# An antibody Fv against a Clostridium calycin-like domain-containing protein

Target sequence: MKKKAIITVDSSVLNDEEDLIGVVTPGEFYKIDDGFKVEYEETQLSGMEGTKTTIIIREKSFDLIREGTTETKMEFQSNVTTVSMYKTPYGILDVNIHTKKLDINVNENGGSISAIYMLEIGEQPAIKTNLTINIKAD

Starting Fv, with each chain numbered sequentially: VH: QVQLVQSGAEVKKPGSSVKVSCKASGYTISKEAVHWVRQAPGQGLEWIGYINPKYGRIEYNQNFKDKATITADESTNTAYMELSSLRSEDTAFYFCARGDFYLFYWGQGTTVTVSS VL: DIQLTQSPSSLSASVGDRVTMSCKSSQSLSFFDFGMDPLAWYQQKPGKAPKLLIYWASTLHSGVPSRFSGSGSGTDFTLTISSLQPEDIATYYCHQALFTQTFGGGTKLEIK

This is the structural model for those sequences.
């Protein structure tokens, strides 16, 4: 049921192509009742060493869950704003995720997720971000 | 429109305590963290700690855990920092600043002078 | 704890000069979920509170003159003043803006 997979996660701030952050990592991918699940360990490359990441993928939404040294649940659904408590080793803050565009193409063999969202921390100016997740299952 | 107005200068004897206030206007103090920053004469900026009233969280620089006590009063929209067991080395400017991440707004500073 | 090392500690330049100063972090400030490095630059004029210039390493705060710019990522960051003006006499601090806040030691800028 669980498949080995290569998970590629890329993030960039829109209109600033030089600030791309990307991670390629081994992980697990499998079907669940209403979608798919991805699981992998974060490394120093993402700044979240000691964090396990779970992605729960549904037809029109996904959740990005971090557990360990970073603890949060970021919920992405087109034209929805969500608020989560974001815990790091250094402190706790509110983050707002407003998903502008979401494109999910995932099946039993893997696929891709593309999201454009606004990230807002407290009352500070928002950041417009492009996130892509590619899942290459065995 | 956001302003942070601090209490006035203090002259204190060694061994006493001082409480500096930081009154906010233009926003509700429970919405963002209030930080405290020290600057000794001729020196750089040193973070003391913050209070985030929304989550009831208080964090201190380890160097200030036994020196500073940070509180907030939402009914008066005011944050406080109390310094205990004052020593001459505590002579400095003390700033409050607002932000969960970046310190966009700063108070004008409060001079605390500790001398015998 | 993250340490920020600024260099030089003091700097003297003429009006109109291009000025650069450095901030080096003891560990990478890259943080995937934020998409940008959480480093800020503050200006402090003598006798005044600090004032935010740049956040997210390179984003200019509203009302700050366009001659100021920030660059860098990971562990190495630079503040640049493209054409120094008399009113730019100040000490400049970098600051990692996550949680257990850390300031650099400052770069004092003087004009010849």
């Amino acid at each position: 049921m669980k498949k080995k997979a290569i998970i590629t996660v890329d993030s960039s701030v829109l209109n600033d192509e030089e600030d791309l952050i990307g991670v390629v990592t081994p992980g697990e991918f499998y079907k669940i009742d209403d979608g798919f699940k991805v699981e992998y360990e974060e490394t120093q490359l993402s700044g979240m060493e000691g964090t396990k990441t779970t992605i729960i993928i549904r037809e029109k939404s996904f959740d990005l869950i971090r557990e360990g040294t970073t603890e949060t649940k970021m919920e992405f659904q087109s034209n929805v704003t969500t608020v989560s408590m974001y815990k790091t080793p250094y402190g706790i803050l509110d983050v707002n995720i407003h998903t502008k565009k979401l494109d999910i193409n995932v099946n039993e063999n893997g696929g891709s997720i593309s999201a454009i969202y606004m990230l807002e921390i407290g009352e500070q100016p928002a950041i417009k971000t492009n996130l892509t997740i590619n899942i290459k299952a065995d | 429109q956001v302003q942070l107005v601090q209490s006035g200068a203090e002259v204190k004897k060694p061994g006493s305590s001082v409480k500096v206030s930081c009154k906010a206007s233009g926003y509700t103090i429970s919405k963002e963290a209030v930080h405290w920053v020290r600057q000794a004469p001729g020196q750089g900026l040193e973070w003391i700690g913050y209070i985030n009233p929304k989550y009831g969280r208080i964090e201190y620089n380890q160097n200030f855990k036994d020196k500073a006590t940070i509180t907030a009063d939402e009914s008066t929209n005011t944050a406080y920092m109390e310094l205990s067991s004052l020593r001459s080395e505590d002579t400095a400017f003390y700033f409050c600043a607002r932000g969960d991440f970046y310190l966009f707004y700063w108070g004008q500073g409060t001079t605390v002078t500790v001398s015998s | 704890d993250i340490q920020l090392t600024q260099s030089p500690s003091s700097l003297s330049a003429s009006v109109g000069d291009r000025v650069t100063m450095s901030c080096k972090s003891s560990q990478s400030l890259s943080f995937f979920d934020f998409g940008m490095d959480p480093l800020a630059w503050y200006q402090q004029k003598p006798g005044k509170a600090p004032k935010l210039l740049i956040y997210w390493a390179s984003t200019l705060h509203s009302g700050v003159p366009s001659r100021f710019s920030g660059s860098g990522s990971g562990t190495d960051f630079t503040l640049t003043i493209s054409s120094l003006q008399p009113e730019d006499i100040a000490t400049y601090y970098c600051h990692q803006a996550l949680f257990t806040q850390t300031f650099g030691g400052g770069t004092k800028l003087e004009i010849k």

All structures and binding outcomes here are computational predictions, and none comes from an assay.

## Light-chain Ser30→Ala and Thr100→Gly

Against the target, this variant is predicted to perform better than the starting design, and it becomes the baseline. Before and after, position 30 in CDR-L1 only grazes target Ser46 and Gly47, and position 100 in CDR-L3 grazes target Tyr90. These contacts do not explain the gain.

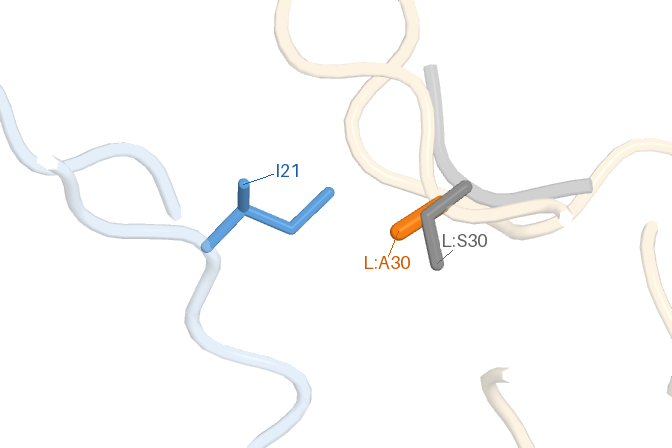
Light-chain Ser30→Ala near target Ile21, with the old side chain gray, the new one orange and the target blue. Each close-up shows one of several predicted models, with close polar atoms joined by dashes; the description keeps to bonds found in a majority of the models.

## Heavy-chain Tyr50→Arg and light-chain Phe34→Leu

This variant behaves in the model as a severely compromised binder. In the baseline, Tyr50 in CDR-H2 hydrogen-bonds to the backbone of target Tyr90, while Phe34 in CDR-L1 rests against target Tyr86, Leu93 and Ile121. The mutant cannot be placed reliably, and losing either aromatic ring could be responsible.

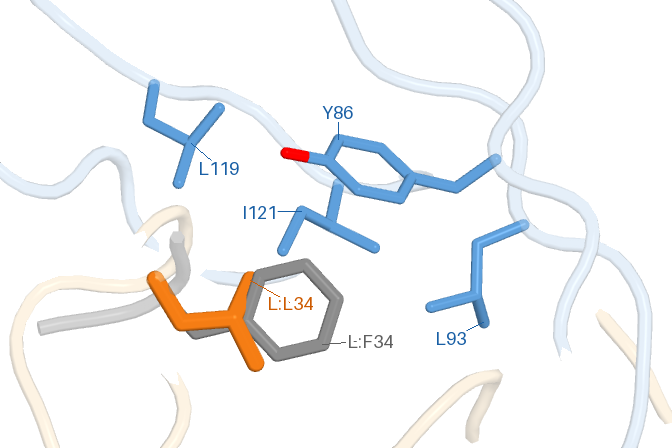
Light-chain Phe34→Leu with target Tyr86, Leu93, Leu119 and Ile121.

## Heavy-chain Arg57→Ser and Arg98→Lys, light-chain Asp33→Pro

For this triple mutant, the computed result is a large loss of binding. Baseline Asp33, in CDR-L1, forms a salt bridge with target Arg66 and a hydrogen bond with target Tyr86, and proline can supply neither. The arginines also give up their places, at target Pro89 and Ile92 for Arg57 and target Glu123 for Arg98. No dependable structure emerges to separate these effects.

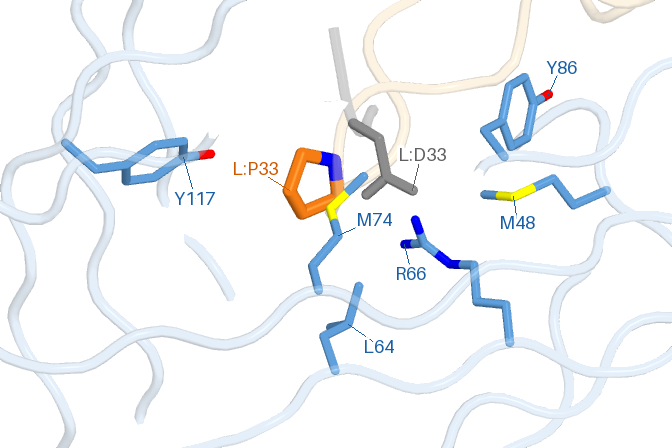
Light-chain Asp33→Pro with target Met48, Arg66, Met74 and Tyr86.

## Heavy-chain Arg98→Asn and light-chain Tyr55→Leu

This form is predicted to perform far worse than the baseline. Neutral asparagine cannot keep the salt bridge from Arg98 in CDR-H3 to target Glu123, and leucine replaces a framework ring lying against target Pro125. Either may matter, since the modelled complex is too uncertain to interpret.

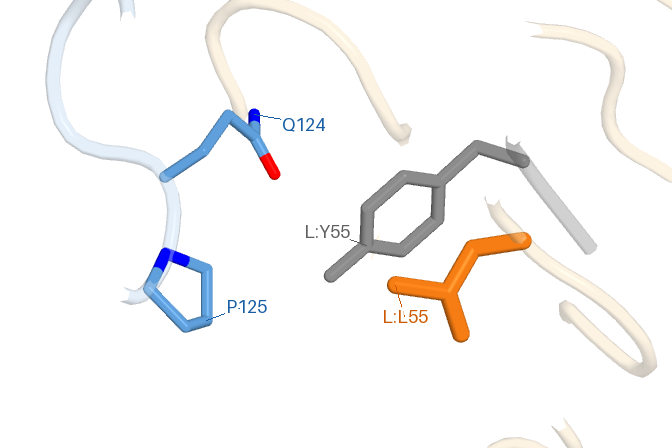
Light-chain Tyr55→Leu with target Gln124 and Pro125.

## Heavy-chain Glu32→Tyr and light-chain Phe32→Leu

The predicted binding outlook is positive, and both mutations enter the baseline. In CDR-H1, tyrosine packs against target Glu123, which the glutamate scarcely reached, and may relieve charge repulsion. In CDR-L1, leucine keeps the backbone hydrogen bond to target Ser46, adds one to target Ser11, and trades contact with target Asp10, Ile21 and Leu131 for Val23. Either change could account for the gain.

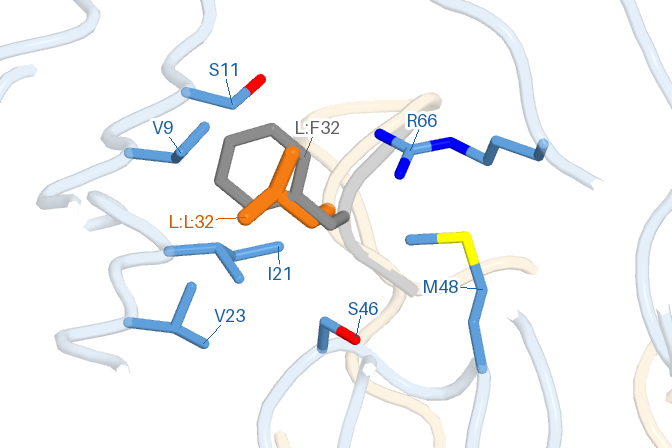
Light-chain Phe32→Leu with target Val9, Ser11, Ile21, Val23 and Ser46.

## Heavy-chain Gly99→Asn and light-chain Asp33→Glu

Against the target, this variant is expected to fare far worse than the baseline. Glutamate keeps the charge but is longer, which may spoil the fit to target Arg66 and Tyr86. Asparagine could also strain CDR-H3, where Gly99 skims target Glu123. The model finds no reliable arrangement.

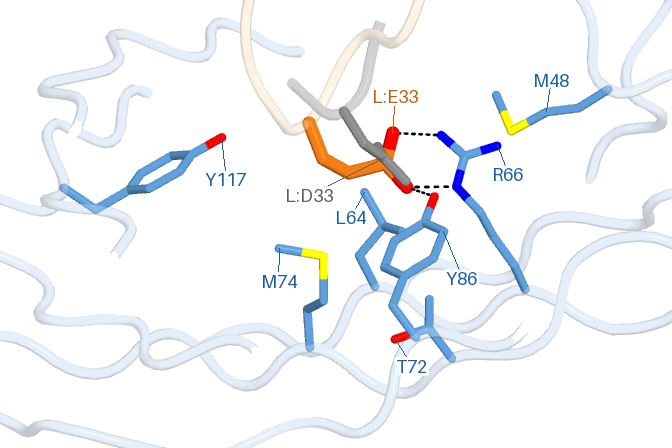
Light-chain Asp33→Glu with target Met48, Arg66, Met74 and Tyr86.

## Light-chain Gly35→Ala

Variant Gly35→Ala is modelled as an improved binder and becomes the baseline. The CDR-L1 glycine only brushes target Ser11, Val13, Asp19 and Ile21, whereas alanine settles against target Ser12. The methyl group plausibly fills a small gap and steadies the loop.

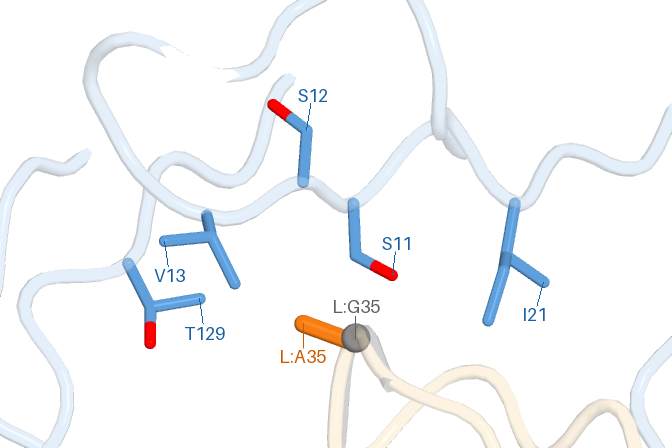
Light-chain Gly35→Ala with target Ser11, Ser12, Val13 and Ile21.

## Light-chain Leu32→Arg and Ala35→Phe

Here the predicted result is a large loss of binding. Arginine hydrogen-bonds to the backbone of target Leu45 but abandons target Val9 and Ser11. Phenylalanine leaves target Ser12 for Ser11, Tyr117, Thr129 and Leu131. A charge among nonpolar residues, or excess bulk, may outweigh these new contacts.

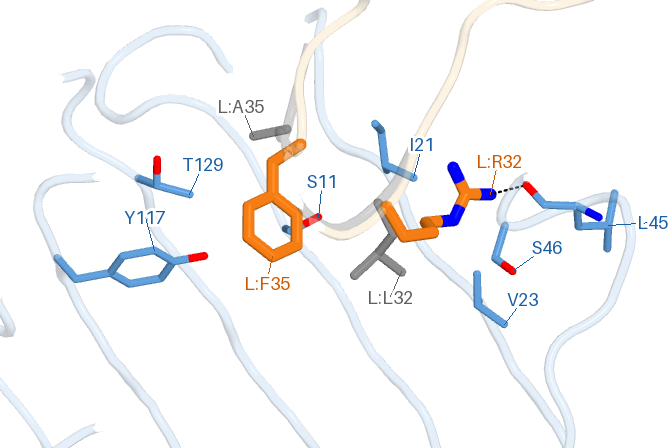
Light-chain Leu32→Arg and Ala35→Phe with target Ser11, Val23, Leu45, Tyr117 and Thr129.

## Light-chain Leu32→Val, Phe34→Ile and Ala35→Ser

This form performs far worse than the baseline in the prediction. The shorter valine loses target Val9, Val23 and Ser46, including the Ser46 backbone bond. Isoleucine exchanges target Tyr86 for Leu119, while serine keeps target Ser12 and adds Ser11. Together the changes seem to loosen CDR-L1.

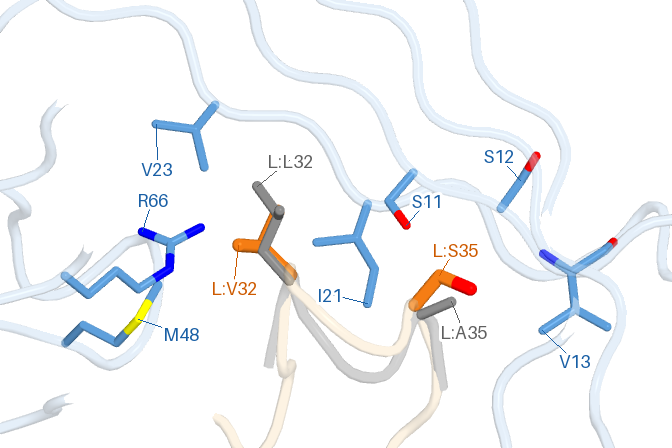
Light-chain Leu32→Val and Ala35→Ser with target Ser11, Ser12, Ile21 and Val23.

## Heavy-chain Gly99→His and light-chain Asp33→Trp

The computed binding outlook is strongly negative. Tryptophan puts a large neutral ring where aspartate paired with target Arg66, and histidine adds bulk near target Glu123. Crowding at either site is plausible, but no trustworthy complex is obtained.

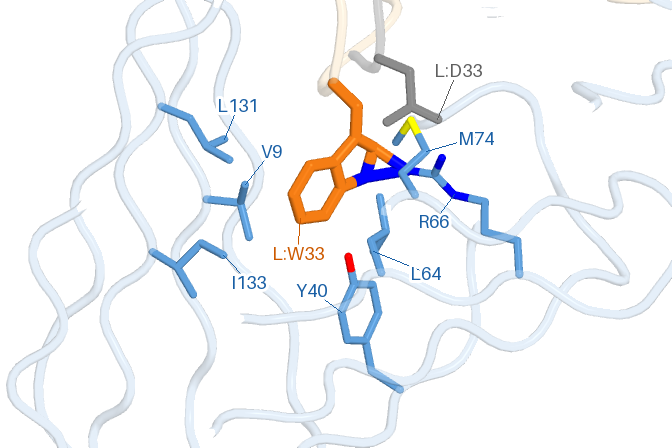
Light-chain Asp33→Trp with target Leu64, Arg66, Met74 and Leu131.

## Light-chain Phe31→His, Phe99→Lys and Gln101→Tyr

Against the target, this variant is predicted to outperform the baseline, which it replaces. Histidine in CDR-L1 retains target Gly47 and Met48 but loses Tyr86. In CDR-L3, position 99 moves from target Gly47 to Tyr90, and the new tyrosine lightly touches Tyr90 where glutamine had no steady partner. Better coverage of that ring may help, though no mutation is isolated.

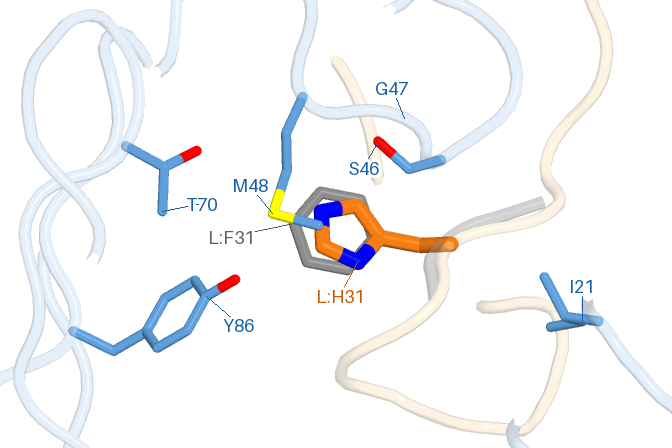
Light-chain Phe31→His with target Gly47, Met48 and Tyr86.

## Heavy-chain Phe104→Tyr and light-chain Phe34→Thr

This variant behaves in the model as a weaker binder. Tyrosine in CDR-H3 turns packing on target Gln124 into a hydrogen bond and reaches target Glu123. Threonine keeps target Ile121 but loses Tyr86, and the new bond may not repay that lost aromatic contact.

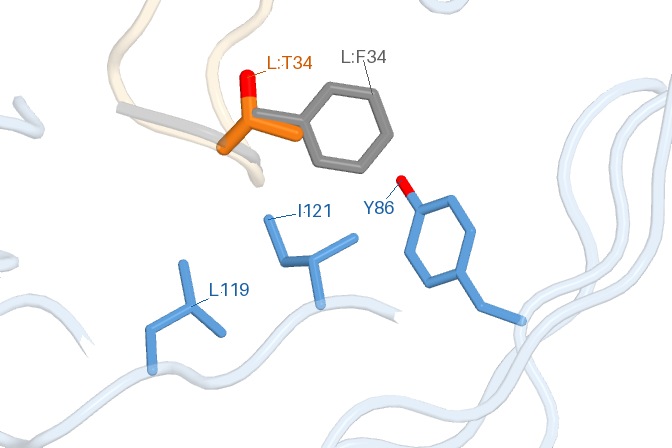
Light-chain Phe34→Thr with target Tyr86, Leu119 and Ile121.

## Light-chain Gln27→Leu and Leu98→Gln

For this pair, the predicted result is near parity with the baseline, which stays in place. Leucine gives CDR-L1 a new contact with target Gln44, and glutamine in CDR-L3 swaps a glancing touch on target Tyr90 for packing on Gly47. Contacts lost from CDR-H2 may offset these additions.

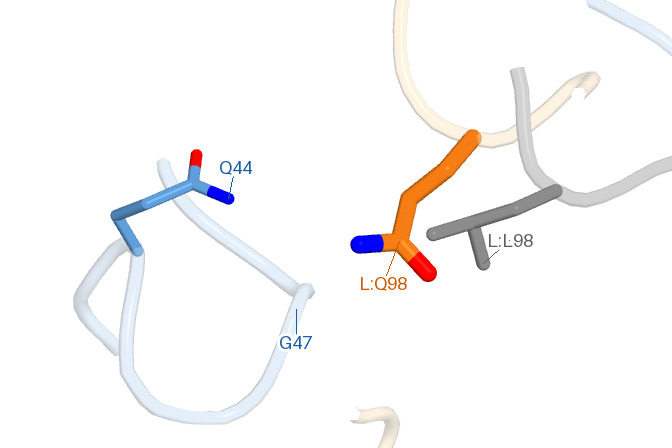
Light-chain Leu98→Gln with target Gln44 and Gly47.

## Heavy-chain Tyr55→Trp and Phe101→Trp, light-chain Asp33→His

This form is expected to perform far worse than the baseline. The mutations remove the Tyr55 hydroxyl that bonds to target Asp94, enlarge the CDR-H3 ring against target Leu93 and Ile121, and take away the acid facing target Arg66. Without a credible structure, the loss cannot be apportioned.

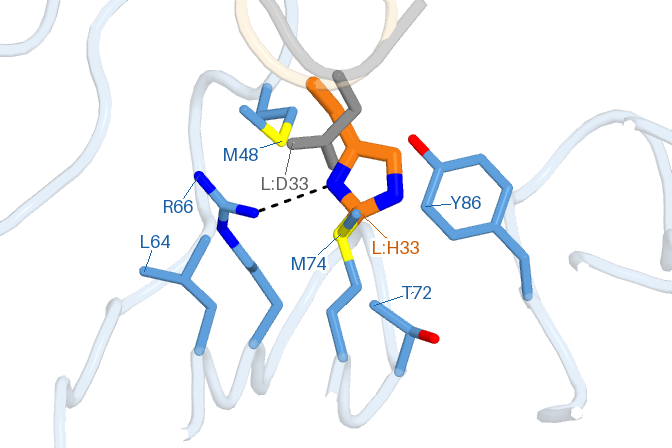
Light-chain Asp33→His with target Met48, Arg66, Met74 and Tyr86.

## Heavy-chain Arg57→His

The predicted binding outlook for Arg57→His is positive, and the mutation is carried forward. Histidine in CDR-H2 keeps target Ile92 but gives up target Gly91 and a hydrogen bond to the Thr88 backbone. Meanwhile heavy-chain Tyr50, Asp100 and Phe101 gain packing on target Tyr90, Leu93 and Thr88, respectively. The compact ring may let neighboring residues seat more closely.

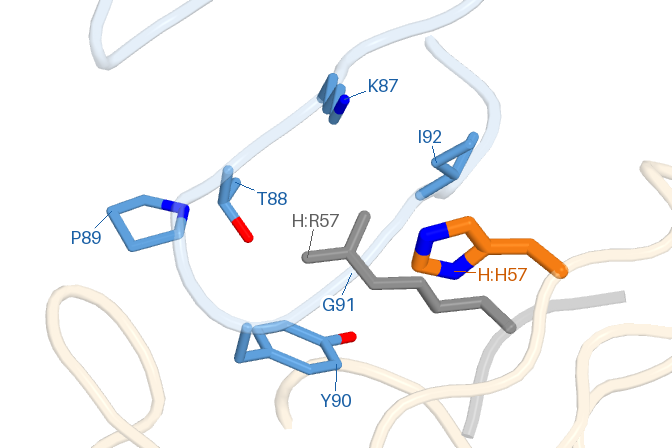
Heavy-chain Arg57→His with target Thr88, Tyr90, Gly91 and Ile92.

## Heavy-chain His57→Glu and light-chain His31→Ile

Against the target, this variant is predicted to do far worse than the baseline. Glutamate still meets target Ile92, but heavy-chain Tyr50 loses its bond to that residue's backbone. Isoleucine loses the packing on target Gly47 and Met48. Either the added charge or the branched shape may unsettle the fit.

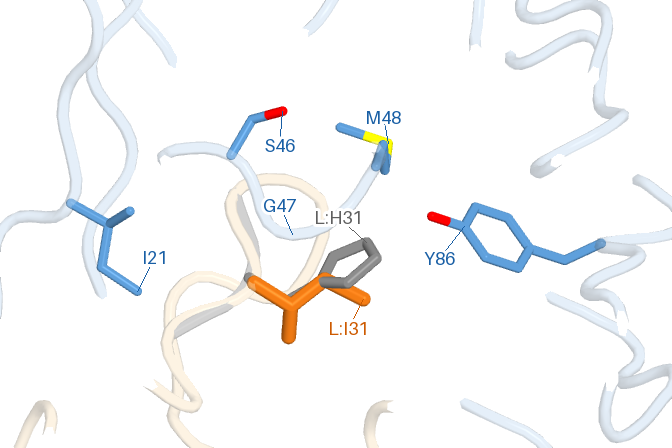
Light-chain His31→Ile with target Ser46, Gly47, Met48 and Tyr86.

## Heavy-chain Arg98→Asn

Variant Arg98→Asn is modelled as a weaker binder than the baseline. Arginine both packs and pairs with target Glu123, whereas asparagine makes no steady contact. Nearby heavy-chain Asp100 also loses its bond to the Glu123 backbone. Made alone, this mutation suggests that the salt bridge helps hold CDR-H3 in place.

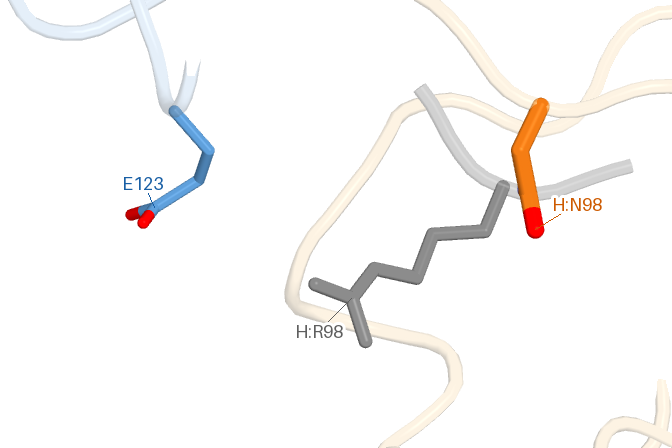
Heavy-chain Arg98→Asn with target Glu123.

## What the predictions favor

The best design carries heavy-chain Glu32→Tyr and Arg57→His, with light-chain Ser30→Ala, Phe31→His, Phe32→Leu, Gly35→Ala, Phe99→Lys, Thr100→Gly and Gln101→Tyr. It is predicted to bind far better than the start, with a confidently modelled interface.

Final sequence: VH: QVQLVQSGAEVKKPGSSVKVSCKASGYTISKYAVHWVRQAPGQGLEWIGYINPKYGHIEYNQNFKDKATITADESTNTAYMELSSLRSEDTAFYFCARGDFYLFYWGQGTTVTVSS VL: DIQLTQSPSSLSASVGDRVTMSCKSSQSLAHLDFAMDPLAWYQQKPGKAPKLLIYWASTLHSGVPSRFSGSGSGTDFTLTISSLQPEDIATYYCHQALKGYTFGGGTKLEIK

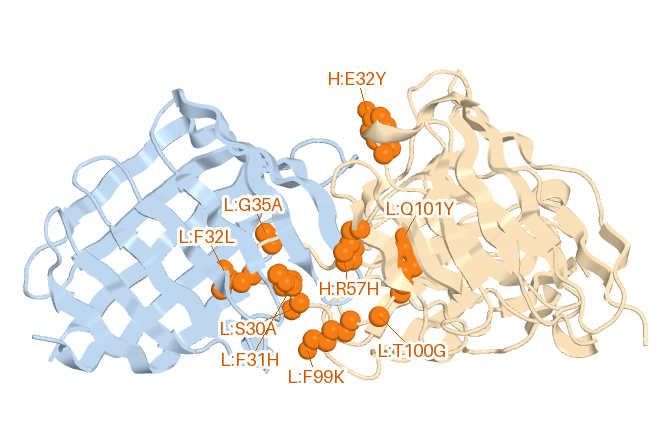
The final complex, with the target pale blue, the binder pale orange and the side chains that differ from the start as orange spheres.

On the light chain, the predictions favor a closely fitted CDR-L1: a ring at 31 against target Gly47 and Met48, leucine at 32 by target Val9 and Val23, aspartate at 33 for target Arg66 and Tyr86, phenylalanine at 34 against target Tyr86 and Ile121, and alanine at 35 by target Ser12. Every design replacing Asp33 or Phe34 is predicted to bind worse, though each carries other mutations too.

On the heavy chain, they favor arginine at 98 for target Glu123, with tyrosine at 32 alongside, and histidine at 57 against target Ile92. The retained Tyr50 and Phe101 cover target Tyr90, while Lys54 and Tyr55 engage target Asp94.

The changes to avoid are neutralizing heavy-chain Arg98 and, on evidence from combined mutations only, enlarging heavy-chain Gly99, stripping aromatic rings from the patch around target Tyr86 and Ile121, or forcing extra bulk or charge into light-chain positions 32 to 35.